The target is the 50S ribosomal protein L7ae from the Patescibacteria group, possibly a single domain of it. The binding site is a mostly helical surface that mixes hydrophobic and charged side chains.

Target sequence: MGGAKSKMASIYETIEKARKSGKIEKGINEVTKAIERGTAKLVVYAKDTSPPEIIQHIPILCKEKKIQCEEADSKEKLGIAAGIKVPCSSIVVIEVGEAKISETKKTE

The binder is a nanobody, numbered sequentially along its chain.

Starting sequence: EVQLVESGGGLVQPGGSLRLSCAASGSISGINVMAWYRQAPGKGRELVAGISRLGATFYADSVKGRFTISRDNAKNTLYLQMNSLRPEDTAVYYCAFLQFPRDTGRPKLYWGQGTLVTVSS

Here is the predicted structure of the unmutated complex.
């Protein structure tokens, strides 16, 4: 078997592919809006967001709206995947492009 | 700055109802989420319910079906209707206001002082 890819690496790679070939939005506010409007295809939020209360609504809203939601381990890495120079607490994929979202949700 | 004042707590018998209010004042503009948290004695603070500015609501599993959150954006006031109250709902209830300044990505989180709800016969 070729080299195994961690779930975290797969999440960040998916975001980068969606950024380059599809459409993403960045920031907790834009993510919340996309969930409400039904345009969200995949939501990712960073576990190390501080204070944690600013992110807690994201996974709950995703569950209620039946939107795939993944937890990333680093807001710094999430920012890199999103193509910005600052840490990013949450990202939403609006258009998947060449990204393969179903492969990131296999151990939930 | 945002200031939050909760009201409506009190003593109620099991099966009873209470309505909590939270008035927000100050620099309210922008996109925001308002929420209720609670903290029982000897426990950590936990999310109870929240509502986005656009009206999307979310609830902890323990209160779903019994509690209803709502907000009046014109008055900047958050409400929590608590029905079918149980002794385990006894806690200090805190209003939280999460504000997202435009173009900064740095949310600001504000807390009220809390209002006590006691469910006891």
């Amino acid at each position: 078997m070729g080299g195994a890819k961690s779930k975290m690496a797969s999440i960040y790679e998916t975001i980068e592919k969606a950024r380059k070939s599809g459409k993403i939005e960045k920031g907790i506010n834009e993510v919340t809006k996309a969930i409400e409007r039904g345009t969200a295809k995949l939501v990712v939020y960073a576990k190390d967001t501080s204070p944690p209360e600013i992110i807690q609504h994201i996974p709950i809203l995703c569950k209620e709206k039946k939107i795939q939601c993944e937890e990333a381990d680093s807001k710094e890495k999430l920012g890199i995947a999103a193509g910005i120079k600052v840490p990013c607490s949450s990202i939403v994929v609006i258009e998947v492009g060449e990204a393969k979202i179903s492969e990131t949700k296999k151990t939930e | 700055e945002v200031q939050l004042v909760e009201s409506g707590g009190g003593l109620v018998q099991p099966g009873g109802s209470l309505r909590l209010s939270c008035a927000a004042s100050g620099s309210i503009s922008g996109i925001n989420v308002m929420a209720w948290y609670r903290q029982a004695p000897g426990k950590g603070r936990e999310l109870v319910a929240g509502i986005s500015r656009l009206g999307a609501t979310f609830y902890a599993d323990s209160v779903k079906g019994r509690f209803t959150i709502s907000r009046d954006n014109a008055k900047n006031t958050l409400y929590l209707q608590m029905n079918s109250l149980r002794p385990e709902d006894t806690a200090v209830y805190y209003c939280a206001f999460l504000q997202f300044p435009r173009d900064t990505g740095r949310p600001k989180l504000y807390w009220g002082q809390g209002t006590l709800v006691t469910v006891s016969s």

The target's site includes hydrophobic Ile28, Pro51, Ile54, Ile60 and Leu61, acidic Glu36, Glu53 and Glu64, basic Lys33 and Lys63, and polar Asn29, Thr32, Gln56 and His57. Every structure here is predicted, and every outcome is computed from those structures rather than measured. Each variant alters the baseline, the best binder so far.

## Variant 1

What does changing isoleucine 31 to tryptophan in CDR1 do?

Prediction: The variant scores about level with the baseline. Ile31 lies against the target's Asn29 and Lys33, whereas the larger Trp31 reaches Thr32, Glu36 and Leu61. It appears to trade one patch for another, and Ile31 stays.

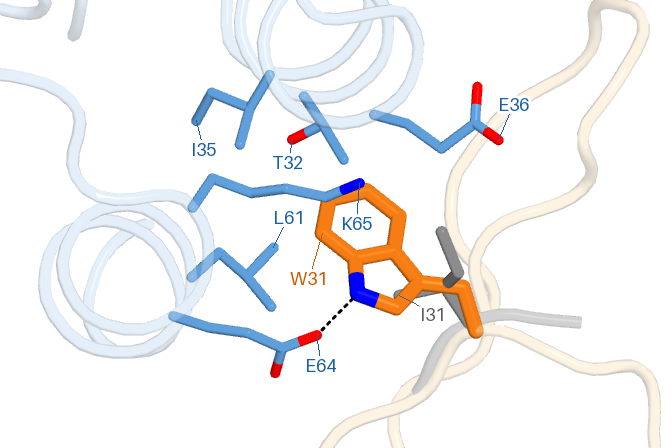
Isoleucine 31 to tryptophan near the target's Thr32, Glu36 and Leu61, with the old side chain gray, the new one orange and target residues blue. Dashes in these pictures mark polar contacts in a single prediction; the description keeps to bonds found in a majority of the models.

## Variant 2

How does the binder fare with leucine 54 to isoleucine in CDR2 and leucine 109 to tyrosine in CDR3?

Prediction: It comes out behind. In the baseline, Leu54 touches the target's Glu36, and Leu109 covers Glu53 and Ile54. The variant cannot be placed reliably, so the contacts do not show which substitution is responsible.

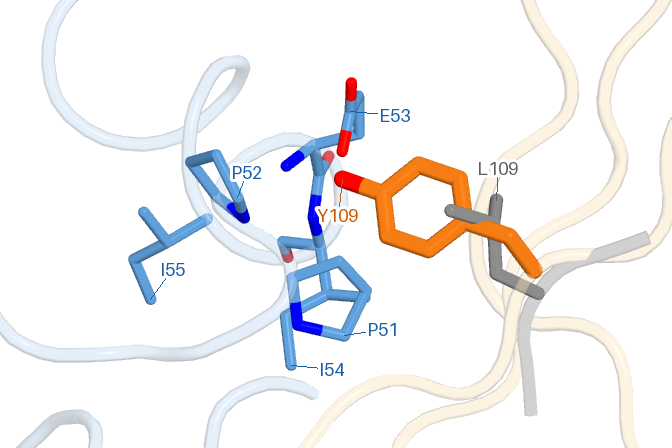
Leucine 109 to tyrosine, overlaid on the baseline pose near the target's Pro51, Glu53 and Ile54.

## Variant 3

What follows from serine 52 to aspartate and phenylalanine 58 to valine, both in CDR2?

Prediction: The modelled interface deteriorates, and no dependable pose emerges. Ser52 hydrogen-bonds to the target's Glu36, which an aspartate could repel. Phe58 spans the target's His57, Ile60 and Leu61, more than valine is likely to cover. Either change could be costly.

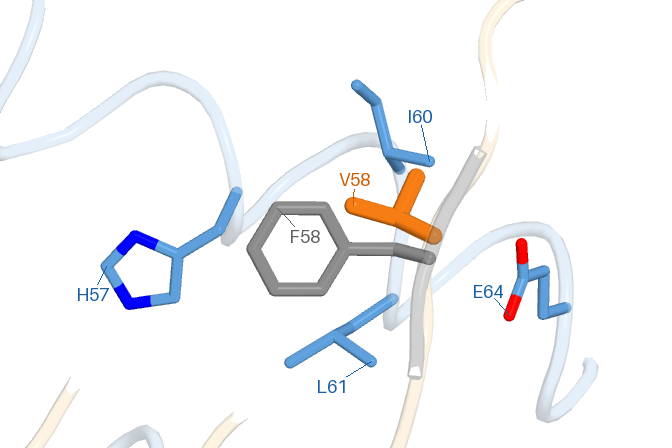
Phenylalanine 58 to valine, overlaid on the baseline pose beside the target's His57, Ile60 and Leu61.

## Variant 4

What happens with isoleucine 31 to serine, serine 52 to lysine, phenylalanine 58 to tryptophan and tyrosine 59 to phenylalanine together?

Prediction: The variant is inferior by the score. The original residues contact the target from Asn29 and Glu36 across to Leu61 and Glu64. With so much altered and the new pose uncertain, no single cause can be identified.

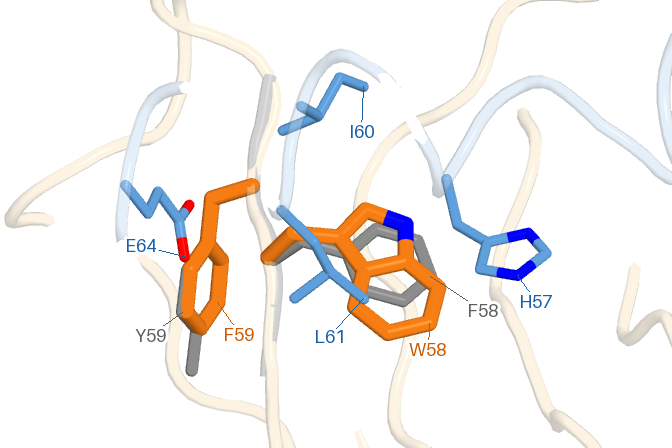
Phenylalanine 58 to tryptophan and tyrosine 59 to phenylalanine, overlaid on the baseline pose near the target's His57, Ile60, Leu61 and Glu64.

## Variant 5

What is the effect of leucine 98 to aspartate in CDR3?

Prediction: This variant falls behind and lacks a convincing pose. Leu98 rests on the target's Ile54. Aspartate probably suits that hydrophobic contact poorly, since burying a charge is costly and the target's acidic Glu53 is nearby.

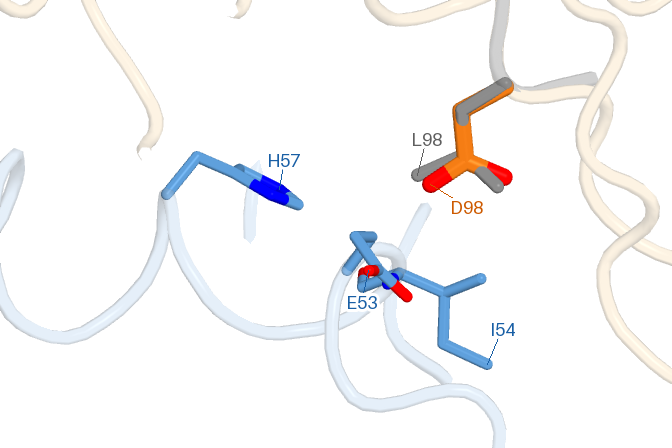
Leucine 98 to aspartate, overlaid on the baseline pose near the target's Glu53, Ile54 and His57.

## Variant 6

Where do alanine 56 to proline and phenylalanine 58 to isoleucine leave the design?

Prediction: The score is essentially unchanged, though the binder sits differently. Ala56 touches the target's Glu36, while Pro56 meets Lys63 and Glu64. Ile58 keeps only the target's Ile60 from the patch under Phe58. Because the pose shifts, this does not show that isoleucine can replace the ring in the original arrangement. The baseline stands.

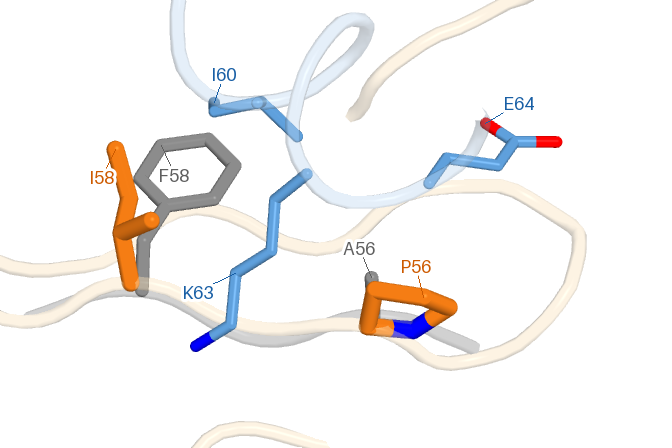
Alanine 56 to proline and phenylalanine 58 to isoleucine near the target's Ile60, Lys63 and Glu64, with the old binder overlaid on the new pose.

## Variant 7

How do leucine 54 to alanine and alanine 56 to arginine compare with the baseline?

Prediction: The pair is inferior, with no trustworthy placement. Both original residues lie against the target's Glu36. Arginine might complement that charge, but its bulk may not fit, and alanine at 54 offers less surface than leucine.

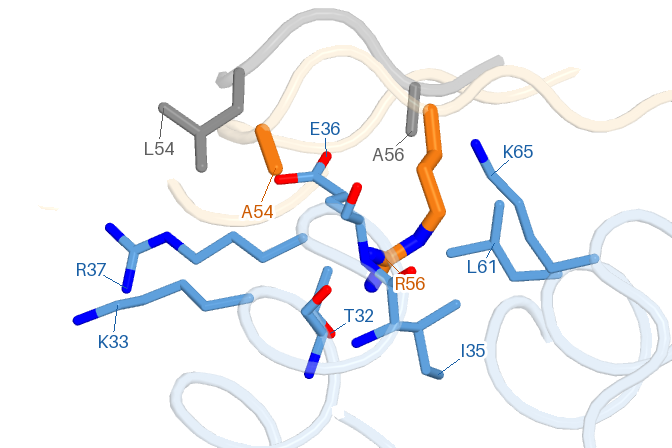
Leucine 54 to alanine and alanine 56 to arginine, overlaid on the baseline pose near the target's Lys33, Glu36 and Arg37.

## Variant 8

What comes of leucine 54 to phenylalanine with phenylalanine 100 to tyrosine in CDR3?

Prediction: The modelled interface improves. Phe54 keeps the contact with the target's Glu36. Phe100 touches the target's Ile28 and Asn29, whereas Tyr100 lies against Ile28 and His57 and hydrogen-bonds to the backbone of Ile54. The added hydroxyl plausibly anchors the ring, although neither substitution is tested alone. Both enter the baseline.

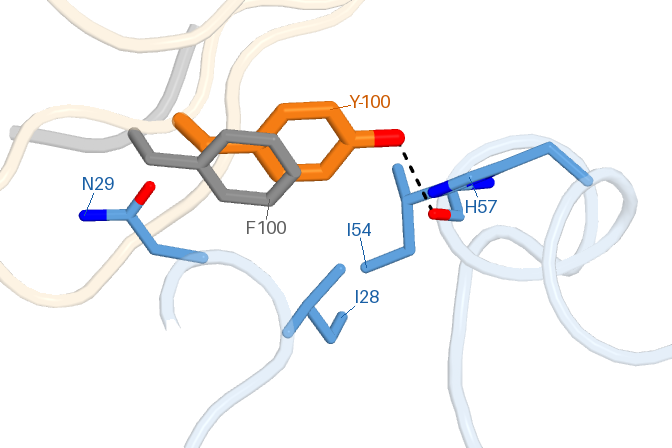
Phenylalanine 100 to tyrosine among the target's Ile28, Asn29, Ile54 and His57.

## Variant 9

What do leucine 98 to lysine and leucine 109 to tyrosine do together?

Prediction: The variant comes out far behind, without a reliable pose. Leu98 contacts the target's Ile54, and Leu109 now sits on Pro51 and Glu53. Alongside variant 5, this suggests that position 98 dislikes either charge, but Tyr109, also present in variant 2, may contribute.

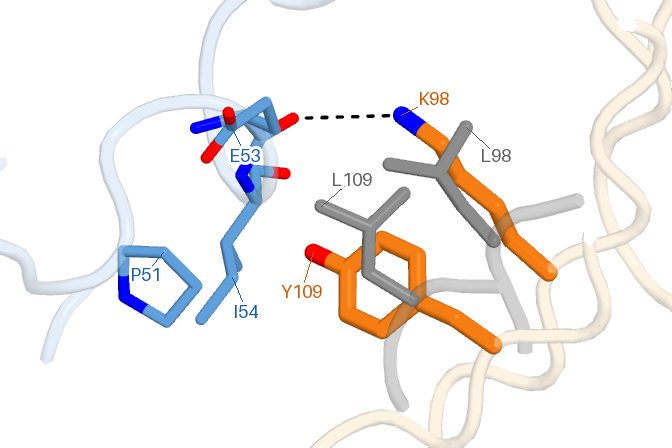
Leucine 98 to lysine and leucine 109 to tyrosine near the target's Pro51, Glu53 and Ile54.

## Variant 10

What happens on changing leucine 109 to glycine?

Prediction: The modelled interface deteriorates. Leu109 covers the target's Pro51 and Glu53, while glycine makes no lasting contact. Elsewhere, binder Asn32 and Leu47 gain contacts with the target's Asn29 and Gln56, but binder Ile31 and Tyr37 lose theirs with the same residues. Leucine's packing seems worth keeping.

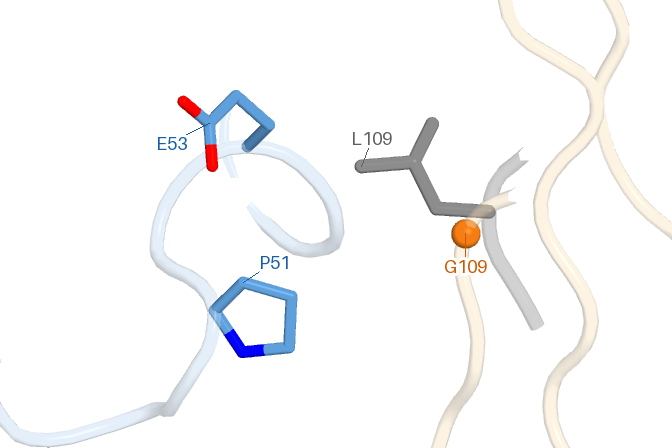
Leucine 109 to glycine beside the target's Pro51 and Glu53.

## Variant 11

And what about alanine 56 to glycine?

Prediction: This variant comes out far ahead. Where Ala56 simply touches the target's Glu36, Gly56 hydrogen-bonds to it through the backbone. Losing the methyl group may let the loop approach or bend more easily. Binder Asn32 and Phe54 also gain contacts with the target's Asn29 as Ile31 leaves it, and binder Leu47 reaches the target's Gln56. Gly56 joins the baseline.

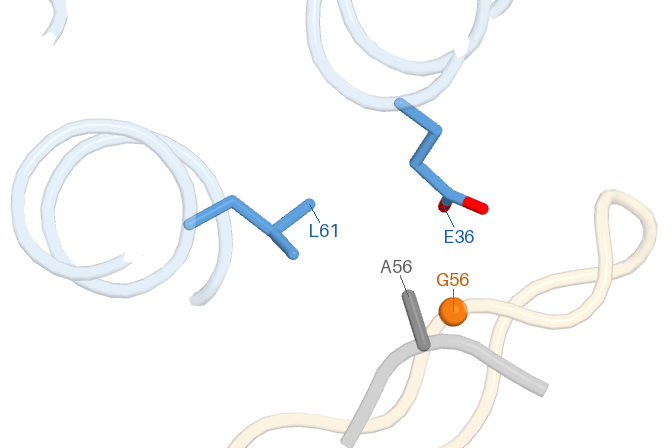
Alanine 56 to glycine near the target's Glu36 and Leu61.

## Variant 12

How does valine 33 to isoleucine in CDR1 fare with tyrosine 59 to arginine in CDR2?

Prediction: The combination is inferior by the score. Ile33 meets the target's His57 as valine does. Tyr59 only grazes the target's Ile60, and Arg59 brushes Ile60 and Glu64. The cost may lie elsewhere, as binder Asn32 and Phe54 lose the target's Asn29, and binder Leu47 loses Gln56.

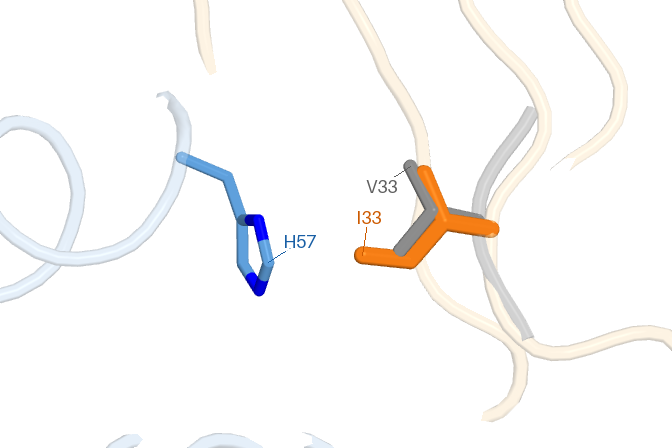
Valine 33 to isoleucine beside the target's His57.

## Variant 13

What results from valine 33 to leucine, serine 52 to aspartate, tyrosine 100 to phenylalanine and proline 107 to phenylalanine?

Prediction: The design falls behind. Leu33 retains the target's His57, and Phe107 adds Ile28 to proline's contact with Ile54. However, Asp52 puts a negative charge beside the target's Glu36 in place of a hydrogen bond, and Phe100 gives up tyrosine's contacts with Ile54 and His57, including the backbone bond. These are plausible costs, though neither is isolated, and other contacts shift too.

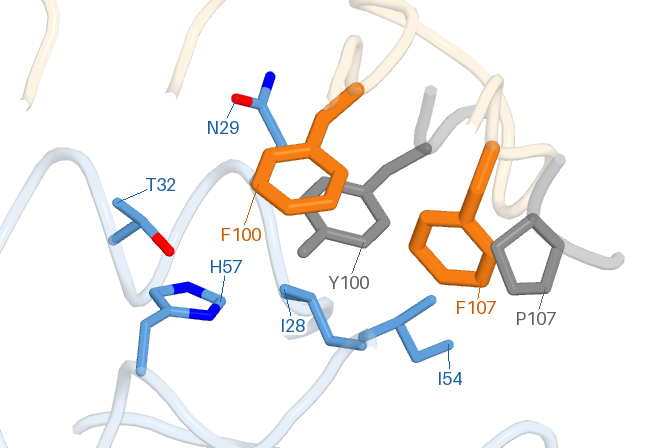
Tyrosine 100 to phenylalanine and proline 107 to phenylalanine near the target's Ile28, Asn29, Ile54 and His57.

## Variant 14

What is the outcome of valine 33 to isoleucine, serine 52 to histidine, arginine 53 to glycine and tyrosine 59 to arginine?

Prediction: The variant is superior by the score, and all four substitutions carry forward. His52 preserves serine's hydrogen bond to the target's Glu36 while also packing against Thr32, Glu36 and Leu61. Arg53 only skims the target's Asn29, and Gly53 has no stable contact. Ile33 and Arg59 behave as in variant 12, so the difference comes from His52, Gly53 or both. Histidine's broader contact is a likely reason, even though the Gly56 backbone bond disappears.

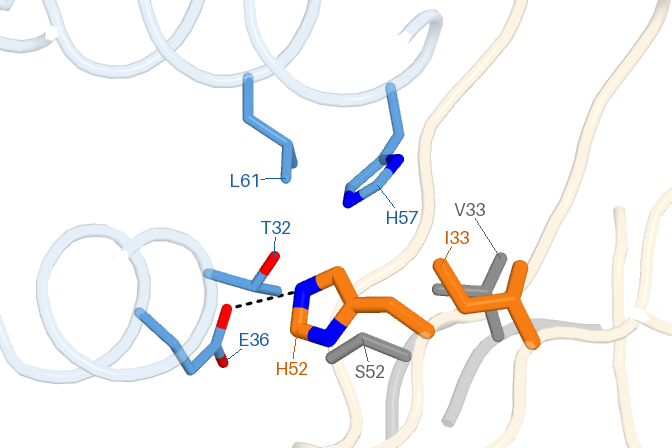
Serine 52 to histidine and valine 33 to isoleucine near the target's Thr32, Glu36, His57 and Leu61.

## Variant 15

What follows from phenylalanine 54 to glutamine and phenylalanine 58 to threonine?

Prediction: The modelled interface deteriorates sharply, leaving no credible pose. In the baseline, Phe54 spreads over the target's Asn29, Thr32, Lys33 and Glu36, and Phe58 over His57, Ile60 and Leu61. Smaller, polar side chains probably cannot replace this packing, though the loss cannot be divided between them.

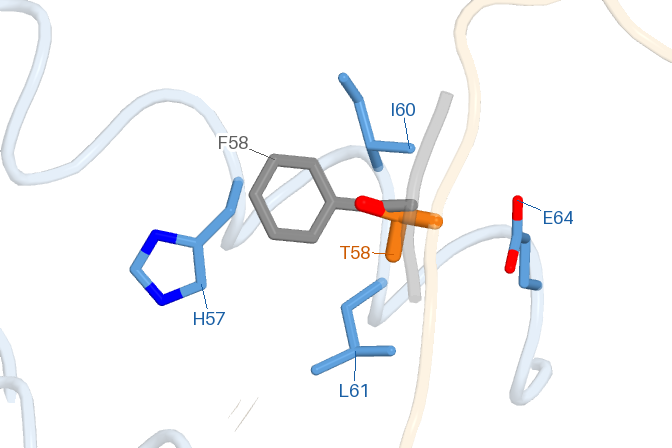
Phenylalanine 58 to threonine beside the target's His57, Ile60 and Leu61.

## Variant 16

What does arginine 59 to isoleucine do?

Prediction: It comes out far behind. Arg59 only brushes the target's Ile60 and Glu64, while Ile59 makes a backbone hydrogen bond to Glu64 and binder Leu47 regains the target's Gln56. These contacts do not explain the drop, and Arg59 stays.

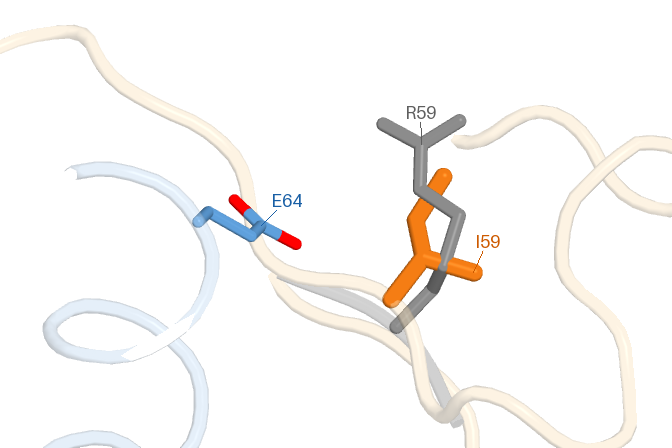
Arginine 59 to isoleucine near the target's Glu64.

## What the predictions favor

Variant 14 is the best design overall, far ahead of the start and with a confidently predicted interface. It carries Ile33, His52, Gly53, Phe54, Gly56, Arg59 and Tyr100.

Final sequence: EVQLVESGGGLVQPGGSLRLSCAASGSISGINIMAWYRQAPGKGRELVAGIHGFGGTFRADSVKGRFTISRDNAKNTLYLQMNSLRPEDTAVYYCAFLQYPRDTGRPKLYWGQGTLVTVSS

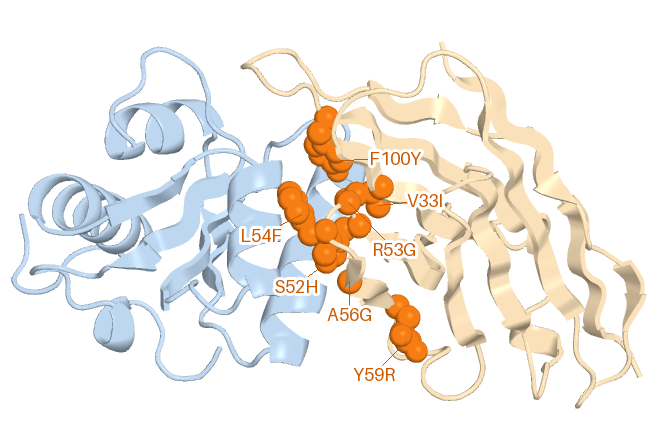
The final complex, with the target pale blue, the binder pale orange and side chains that differ from the start as orange spheres.

Around the target's Glu36, the predictions favor a hydrogen-bonding residue that also packs, such as histidine at binder position 52, with phenylalanine at 54 and glycine at 56. Only the glycine's benefit is shown in isolation. The target's His57, Ile60 and Leu61 suit phenylalanine at 58, and its Ile28 and Ile54 suit tyrosine at 100, which offers both a ring and a bond to the backbone.

The target's stretch from Pro51 to Ile54 favors nonpolar cover from binder Leu98, Pro107 and Leu109. The binder's framework contributes too, with Tyr37 and Trp111 against the target's Glu53, Tyr37 hydrogen-bonded to Gln56, and Asp61 in a salt bridge with Lys63.

The modelled results argue against aspartate at 98, glycine at 109 and isoleucine at 59. With less certainty, because they appear only in combinations, they also discourage aspartate at 52, lysine at 98, tyrosine at 109 and polar replacements for the rings at 54 and 58.